Client: The target is a DUF2249 domain-containing protein from Chromatiales: MEIRLDVRDLPPPEPMQQVLDRLPELAPGDLLRMLHRRDPYPLYPILKDMGFAHTVRHRLEVPFEILIWRADGPVPDAVRNEQPGAGS

The starting nanobody, numbered sequentially along its chain, is: QLQLVESGGGLVQPGGSLRLSCEASGFTFSNNYGGWYRQAPGKQRELVAYILQRTRTNYADSVKGRFTISRDNAKNTVYLQMNSLRPEDTAIYYCAKLQFEETGSLRRYWGKGTPVTVSS

Structure prediction before any mutation:
Amino acid sequence: MEIRLDVRDLPPPEPMQQVLDRLPELAPGDLLRMLHRRDPYPLYPILKDMGFAHTVRHRLEVPFEILIWRADGPVPDAVRNEQPGAGS
Amino acid sequence: QLQLVESGGGLVQPGGSLRLSCEASGFTFSNNYGGWYRQAPGKQRELVAYILQRTRTNYADSVKGRFTISRDNAKNTVYLQMNSLRPEDTAIYYCAKLQFEETGSLRRYWGKGTPVTVSS
Repeated sequence: MEIRLDVRDLPPPEPMQQVLDRLPELAPGDLLRMLHRRDPYPLYPILKDMGFAHTVRHRLEVPFEILIWRADGPVPDAVRNEQPGAGS
Repeated sequence: QLQLVESGGGLVQPGGSLRLSCEASGFTFSNNYGGWYRQAPGKQRELVAYILQRTRTNYADSVKGRFTISRDNAKNTVYLQMNSLRPEDTAIYYCAKLQFEETGSLRRYWGKGTPVTVSS
């Protein structure tokens, strides 16, 4: 399952609050995909402490796409591949 | 000035209980996330529990069902109720606060720690 958070137009501190509020909803194998105008690097040590892994992708107009998943679960397919979308 | 002060630690027998308190001054927990970490001798500091807005909570697997985090906004205090204590719970316990900066950045603040020893 994938949770999509587009926080690019939210004022601080809403982007970080929404991410932190959604983390307990992630099951092993689930993905949280966050779109952000800035690199939220202070979040990353906190994610590790809470048992989550992450990766950051840079896209031209996003510009930051952060993928977050449970470190104790399988790595989601979207993390292993840059899939343009799900298969039909 | 931002300050976190932990209290309530001490020596307790296995199976016993302790209640840790973390009082904040210079800011409030009501708009911030609070948490407890611990560090045993020779080990890395690990997350024990955190409390988000309202009653949303999360716990390390090693303490689920034995520890309960709570908050009293009137006293600007976060608590950790520790039941069924085991020798492996022996550590220095640190209160932490997550504060959102105006730039949208997230910053973590630490207390000085309160020691807990579980031994017969």

Consultant: All structures and binding outcomes here are computer predictions rather than measurements, with designs compared by a model's scoring of the interface.

Client: What does p.Gln53Arg/p.Glu102Tyr do, in the binder's CDR2 and CDR3?

Consultant: The starting design cannot be placed reliably, so its contacts are unknown. The pair is predicted to be beneficial and becomes the current lead. Arg53 forms salt bridges with target Glu14 and Asp21 and hydrogen-bonds to Gln17, while binder Tyr102 grazes target Pro12. A positive charge probably suits this acidic patch, though neither change is isolated.

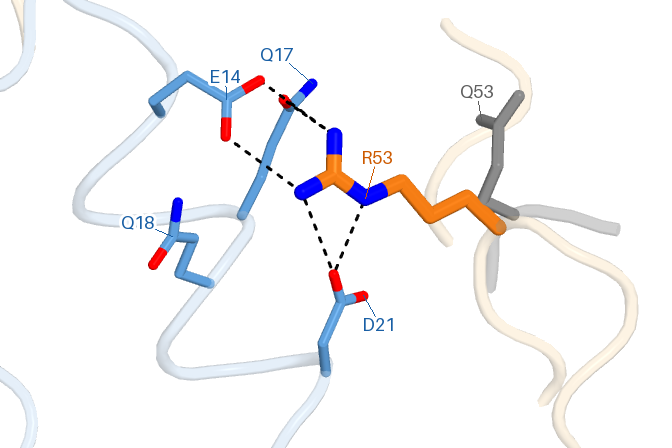
Binder p.Gln53Arg, with the old side chain gray, the new one orange, and target Glu14, Gln17, Gln18 and Asp21 blue. In every panel, a dashed line is a polar contact in that particular model; the description keeps to bonds found in a majority of the models.

Client: And p.Arg56Lys/p.Arg108Val?

Consultant: In CDR2, Arg56 pairs with target Glu25 and hydrogen-bonds to the Asp21 backbone. In CDR3, Arg108 lies against target Ile46 and salt-bridges Asp49. Predicted affinity decreases, so the current lead stays. Lys56 keeps its predecessor's bonds, but Val108 loses the bridge and only brushes Ile46. Binder Tyr50 and Leu52 also lose packing against target Pro24 and Asp21, respectively. Any of these losses could contribute.

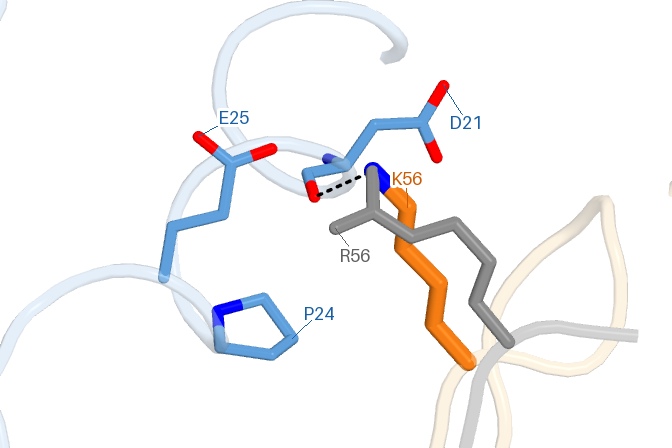
Binder p.Arg56Lys with target Asp21, Pro24 and Glu25.

Client: What about p.Leu98Lys/p.Tyr102Ile, both in CDR3?

Consultant: Leu98 rests on target Ile46, and Tyr102 skims target Pro12. The candidate is predicted to be strongly deleterious, with no dependable binding arrangement. Placing a charge against a hydrophobic helix surface may be costly, although the change at 102 could share responsibility.

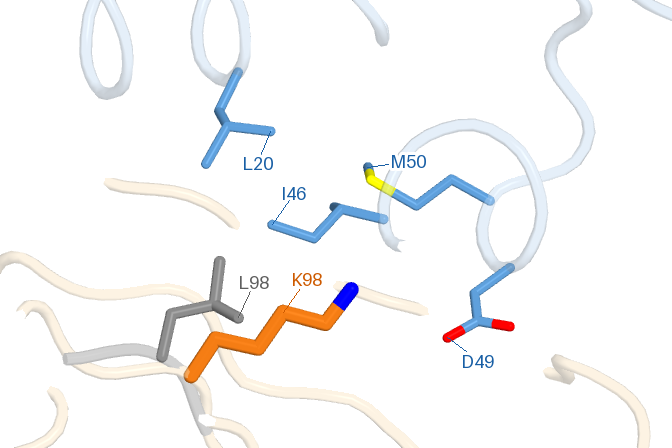
Binder p.Leu98Lys with target Leu20, Ile46, Asp49 and Met50.

Client: How does p.Arg53Asn/p.Leu98Met fare?

Consultant: Arg53 engages target Glu14, Gln17 and Asp21, while Leu98 meets target Ile46. This is far inferior by the score, and the binder's placement becomes uncertain. Methionine remains hydrophobic, whereas asparagine gives up charge and reach, making it a plausible but unproven cause.

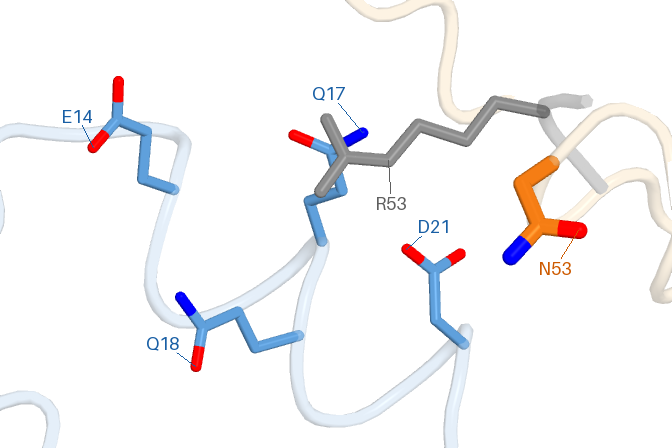
Binder p.Arg53Asn with target Glu14, Gln17, Gln18 and Asp21.

Client: What happens with p.Arg53Thr alone, at that same acidic patch?

Consultant: It is computed to be unfavorable. Thr53 hardly reaches target Asp21, the salt bridges and hydrogen bond disappear, and binder Leu52 loses its packing on Asp21 too. This single change shows that arginine contributes, probably through its long, charged side chain.

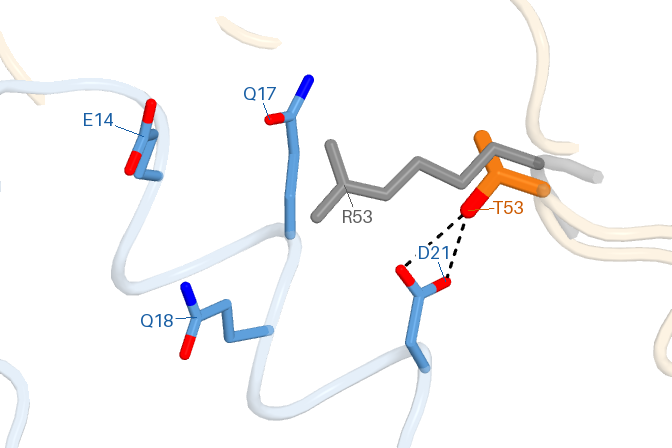
Binder p.Arg53Thr with target Glu14, Gln17, Gln18 and Asp21.

Client: And p.Tyr33Ile/p.Leu106Tyr?

Consultant: Tyr33 in CDR1 has no consistent target contact, while Leu106 in CDR3 nestles against target Met16, Leu43 and Ile46. Predicted affinity decreases sharply, and no reliable complex emerges. Tyrosine may be too bulky for that hydrophobic site, or losing Tyr33 may disturb the binder's loops.

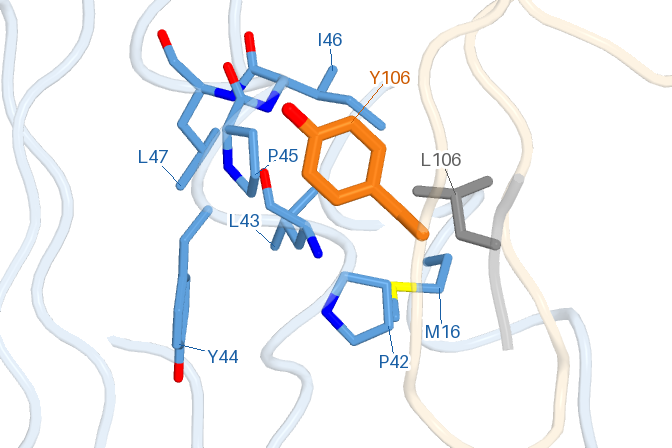
Binder p.Leu106Tyr laid onto the earlier design's pose, with target Met16, Pro42, Leu43, Tyr44, Pro45, Ile46 and Leu47.

Client: What of p.Phe100Leu/p.Ser105Gly in CDR3?

Consultant: Phe100 covers target Pro13, Met16, Gln17 and Leu20, and Ser105 lightly touches target Pro42. The pair is predicted to be neutral and is not carried forward. Leu100 retains target Met16 and Gln17, while Gly105 makes no lasting contact. An aromatic ring therefore seems dispensable at 100.

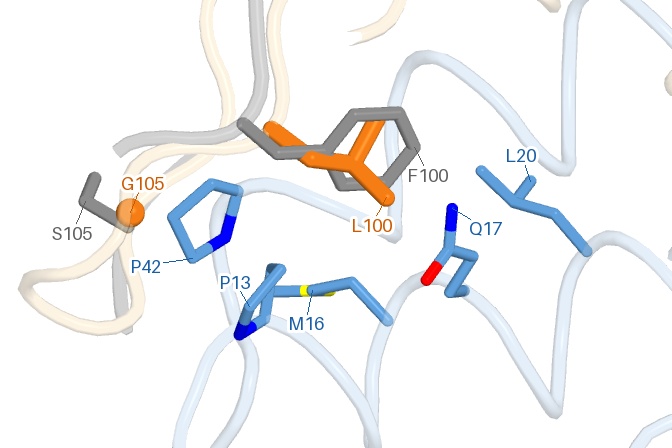
Binder p.Phe100Leu/p.Ser105Gly with target Pro13, Met16, Gln17, Leu20 and Pro42.

Client: How about p.Arg56Asn/p.Ser105Gly?

Consultant: Arg56 bonds to target Glu25 and the Asp21 backbone, and Ser105 grazes target Pro42. Predicted affinity is about unchanged, so the current lead stays. Neither new residue holds a target contact. The Glu25 salt bridge apparently adds little, perhaps because water competes for these charged groups.

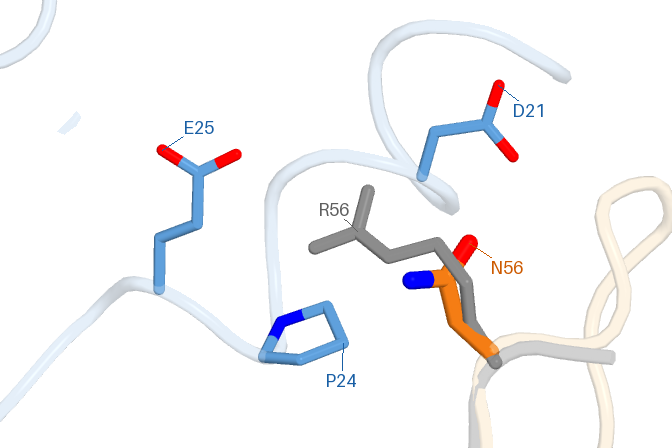
Binder p.Arg56Asn with target Asp21, Pro24 and Glu25.

Client: What does p.Phe100Met/p.Tyr102Asn/p.Thr103Asp/p.Ser105Thr do to CDR3?

Consultant: Phe100 spans target Pro13, Met16, Gln17 and Leu20. Tyr102 and Thr103 brush target Pro12, and Ser105 brushes target Pro42. The candidate is inferior by the score. Met100 keeps only Pro13, Asn102 and Asp103 make no stable contact, and binder Tyr50 leaves target Pro24. Thr105 now packs against Pro42, and binder Asn31 gains a backbone hydrogen bond to target Gln17, but these gains seem insufficient to offset the lost packing.

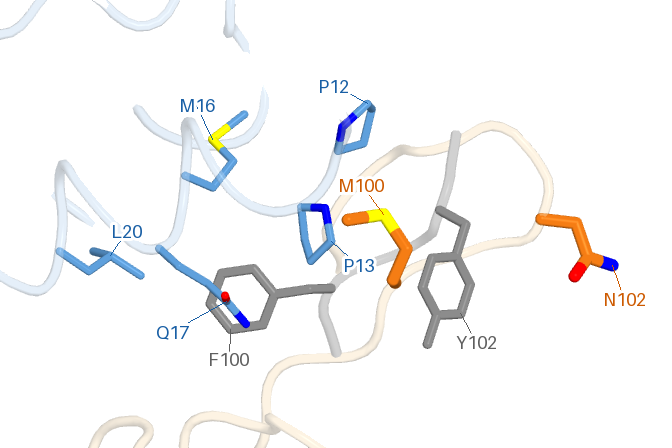
Binder p.Phe100Met/p.Tyr102Asn with target Pro12, Pro13, Met16, Gln17 and Leu20.

Client: And p.Arg53Lys/p.Arg108Lys?

Consultant: Arg53 bridges to target Glu14 and Asp21, and Arg108 to target Asp49. The pair is computed to be highly unfavorable, leaving no trustworthy placement. Both charges are preserved, so positive charge alone appears insufficient at one or both positions.

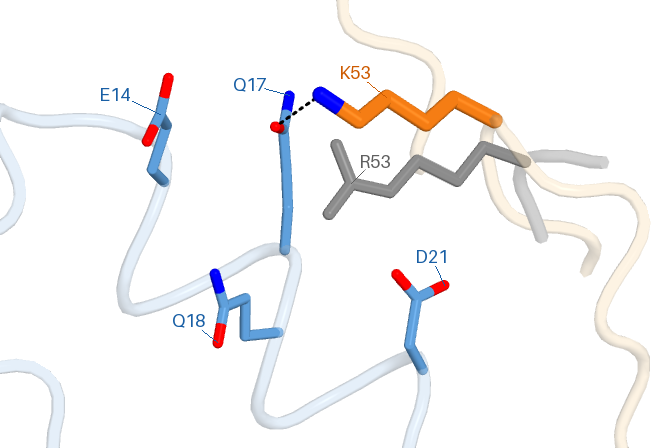
Binder p.Arg53Lys with target Glu14, Gln17, Gln18 and Asp21.

Client: What about p.Arg108Lys by itself, where arginine contacts target Ile46 and Asp49?

Consultant: Predicted affinity decreases greatly, again without a reliable complex. This change could account for the previous result, so the effect of Lys53 remains unknown. The contacts do not explain why lysine, which could also pair with Asp49, is so poorly tolerated.

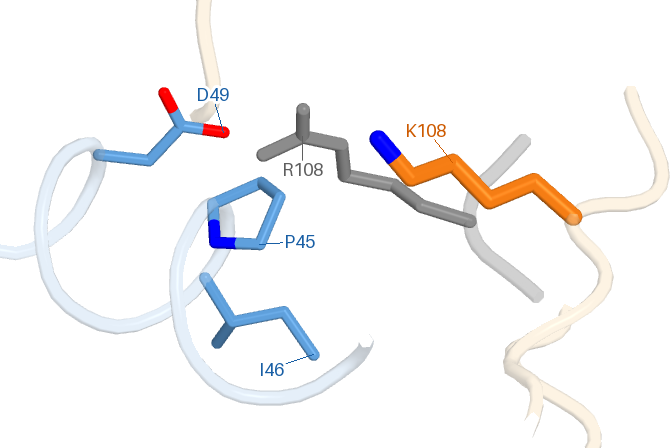
Binder p.Arg108Lys with target Pro45, Ile46 and Asp49.

Client: How does p.Arg53Glu/p.Tyr102Asp compare?

Consultant: Arg53 sits among target Glu14, Gln17 and Asp21, and Tyr102 just reaches target Pro12. The candidate is predicted to be severely deleterious, and its binding geometry is unresolved. Glu53 would probably be repelled by the acidic patch, though Asp102 may also matter.

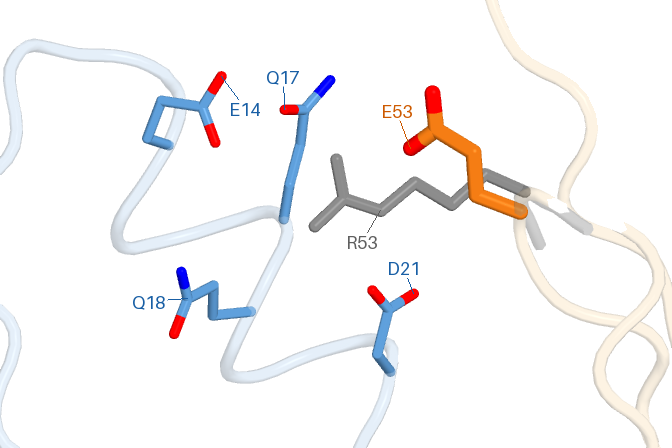
Binder p.Arg53Glu with target Glu14, Gln17, Gln18 and Asp21.

Client: And p.Asn32Gly/p.Tyr33Leu/p.Phe100Leu/p.Arg108Glu?

Consultant: The CDR1 residues Asn32 and Tyr33 lack persistent contacts. Phe100 covers the target's Pro13 to Leu20 patch, and Arg108 meets target Ile46 and Asp49. This is far inferior by the score, with no credible placement. Leu100 is tolerated in an earlier candidate, so repulsion between Glu108 and Asp49, or an altered CDR1, is more suspect.

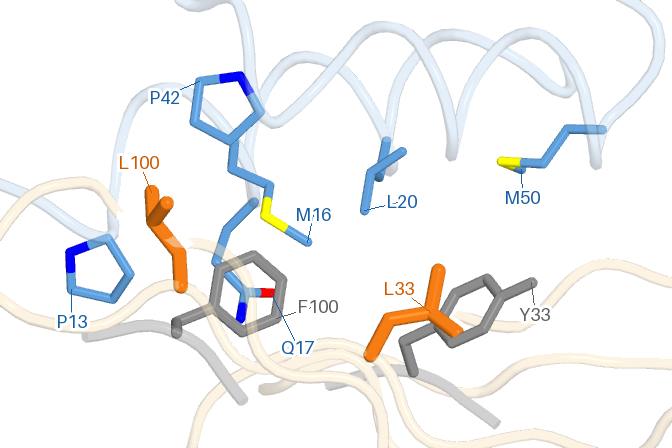
Binder p.Tyr33Leu/p.Phe100Leu with target Pro13, Met16, Gln17, Leu20, Pro42 and Met50.

Client: What about p.Leu52Gln/p.Arg53Leu/p.Arg56Ser/p.Arg108Lys?

Consultant: Leu52 in CDR2 lies against target Leu20, Asp21 and Pro24, and the arginines form salt bridges with target Glu14, Asp21, Glu25 and Asp49. The set is computed to be very unfavorable, and new contacts cannot be assigned. Lys108 alone has a similar effect, so this says little about the CDR2 changes.

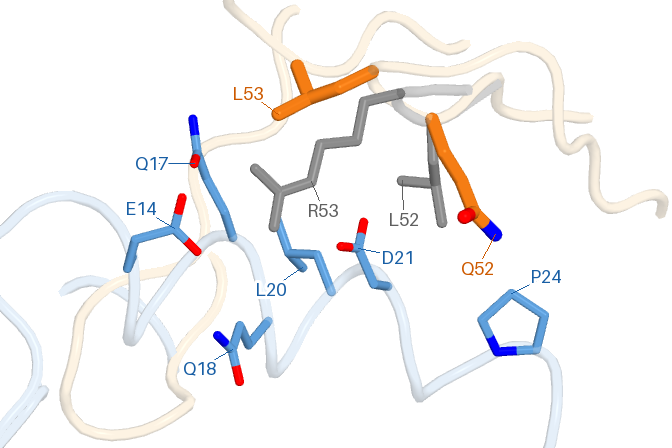
Binder p.Leu52Gln/p.Arg53Leu laid onto the earlier design's pose, with target Glu14, Gln17, Gln18, Leu20, Asp21 and Pro24.

Client: What does p.Leu106Ile do, where leucine meets target Met16, Leu43 and Ile46?

Consultant: Predicted affinity increases, and Ile106 joins Arg53 and Tyr102 in the current lead. It keeps target Met16 and Ile46 and trades Leu43 for Pro42. Isoleucine is the same size but branches nearer the backbone, a shape that probably fits this hydrophobic site better.

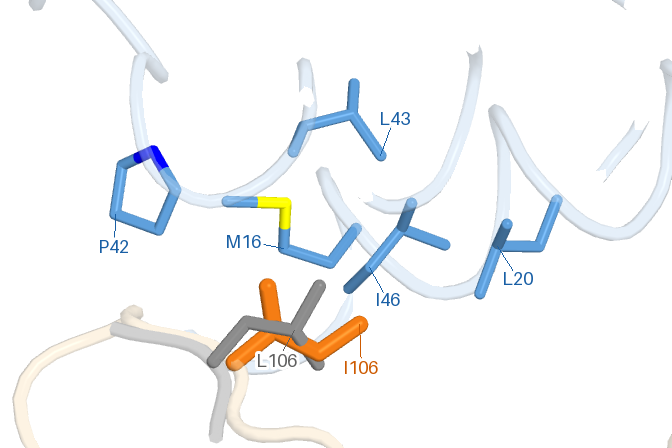
Binder p.Leu106Ile with target Met16, Leu20, Pro42, Leu43 and Ile46.

Client: And p.Asn58Leu/p.Arg108Gln?

Consultant: Asn58 in CDR2 rests on target Pro24, while Arg108 contacts target Ile46 and bridges to Asp49. The candidate is far superior by the score and becomes the current lead. Leu58 packs against target Leu23 and Pro24, and Gln108 only skims target Ile46 and Asp49. Target Asp21 gains a backbone hydrogen bond from binder Arg53 and packing from Arg56, although binder Tyr50 leaves Pro24 and Phe100 leaves target Met16. Hydrophobic coverage at 58 may help, but neither change is isolated. The Asp49 salt bridge is evidently dispensable in this setting.

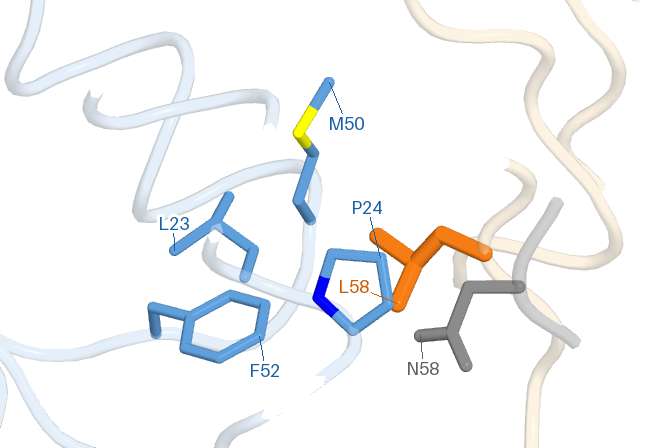
Binder p.Asn58Leu with target Leu23, Pro24, Met50 and Phe52.

Client: How about p.Tyr50Val in CDR2, where tyrosine leans on target Met50?

Consultant: It is predicted to be strongly deleterious and is dropped. Val50 scarcely reaches Met50. Binder Leu47 gains contacts with target Ile46 and Asp49, but binder Tyr37 loses Asp49, and target Asp21 loses Leu52's packing and Arg53's backbone hydrogen bond. These scattered shifts suggest that the large ring helps set how the nanobody sits.

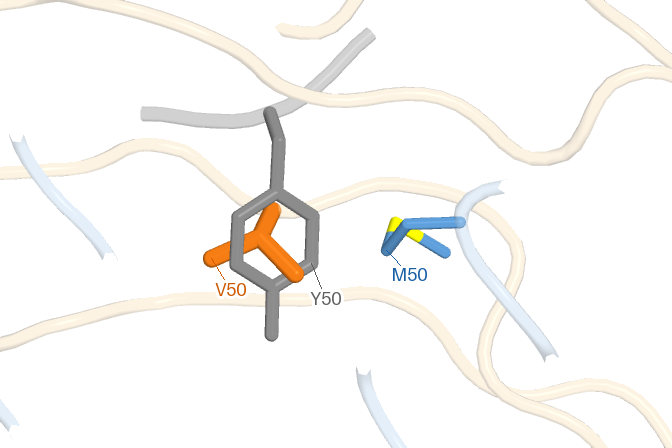
Binder p.Tyr50Val with target Met50.

Client: What of p.Leu52Ala/p.Phe100Leu/p.Glu101Tyr/p.Thr103Ser?

Consultant: Leu52 contacts target Leu20, Asp21 and Pro24, and Phe100 contacts target Pro13, Gln17 and Leu20. In CDR3, Glu101 and Thr103 have no regular target partner. The set is computed to be favorable and is kept. Ala52 only brushes Leu20 and Asp21, Leu100 adds target Met16, Tyr101 grazes target Pro12 and Pro13, and Ser103 grazes Pro12. Binder Tyr50 regains Pro24 and hydrogen-bonds to the Leu20 backbone, and binder Leu98 also reaches Leu20. Meanwhile, Arg53 loses its bridge to target Glu14 and hydrogen bond to Gln17, and Leu58 leaves target Leu23. Smaller side chains may let their neighbours settle around Leu20, but no single change can take the credit.

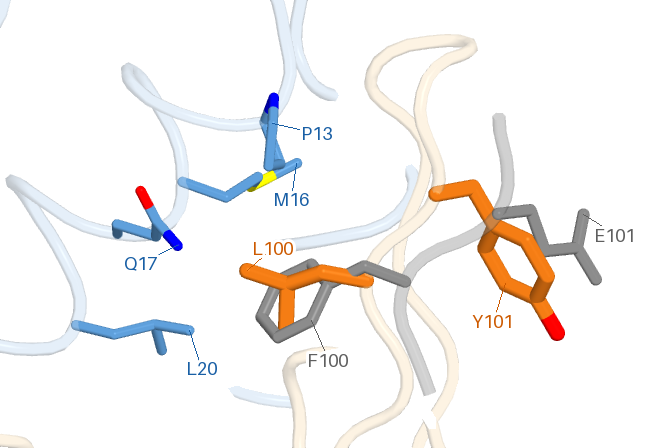
Binder p.Phe100Leu/p.Glu101Tyr with target Pro13, Met16, Gln17 and Leu20.

Client: Which design is best overall?

Consultant: That last candidate, which is far superior to the start by the score and has a confidently predicted interface. It carries p.Leu52Ala/p.Gln53Arg/p.Asn58Leu/p.Phe100Leu/p.Glu101Tyr/p.Glu102Tyr/p.Thr103Ser/p.Leu106Ile/p.Arg108Gln.

Its sequence is: QLQLVESGGGLVQPGGSLRLSCEASGFTFSNNYGGWYRQAPGKQRELVAYIARRTRTLYADSVKGRFTISRDNAKNTVYLQMNSLRPEDTAIYYCAKLQLYYSGSIRQYWGKGTPVTVSS

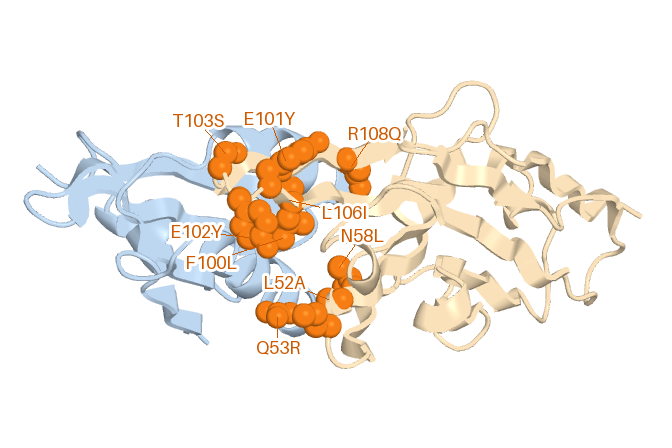
The whole final complex, with the target pale blue, the binder pale orange, and side chains that differ from the start as orange spheres.

Client: So what does this target want from a binder?

Consultant: The predictions favor hydrophobic coverage of the target's helices around Met16, Leu20 and Ile46, supplied by binder Leu98, Leu100 and Ile106. Binder Tyr50 and Leu58 extend it over target Pro24, Met50 and Phe52, while framework Tyr37 and Leu47 meet target Asp49 and Met50. Target Asp21 takes polar partners: a salt bridge from binder Arg53 and a hydrogen bond from Tyr33, which contacts the target in the final complex.

Single changes give the clearest support to arginine at binder position 53, a large ring at 50 and isoleucine at 106. Leucine at 58, neutral glutamine at 108 and a small residue at 52 are supported only in combination, and the salt bridge from 56 appears optional.

The predictions disfavor shrinking Tyr50 to valine, replacing Arg53 with threonine, or putting lysine at 108. With less certainty, because other changes accompany them, they also argue against acidic residues at 53 or 108, lysine at 98 and a bulky aromatic at 106.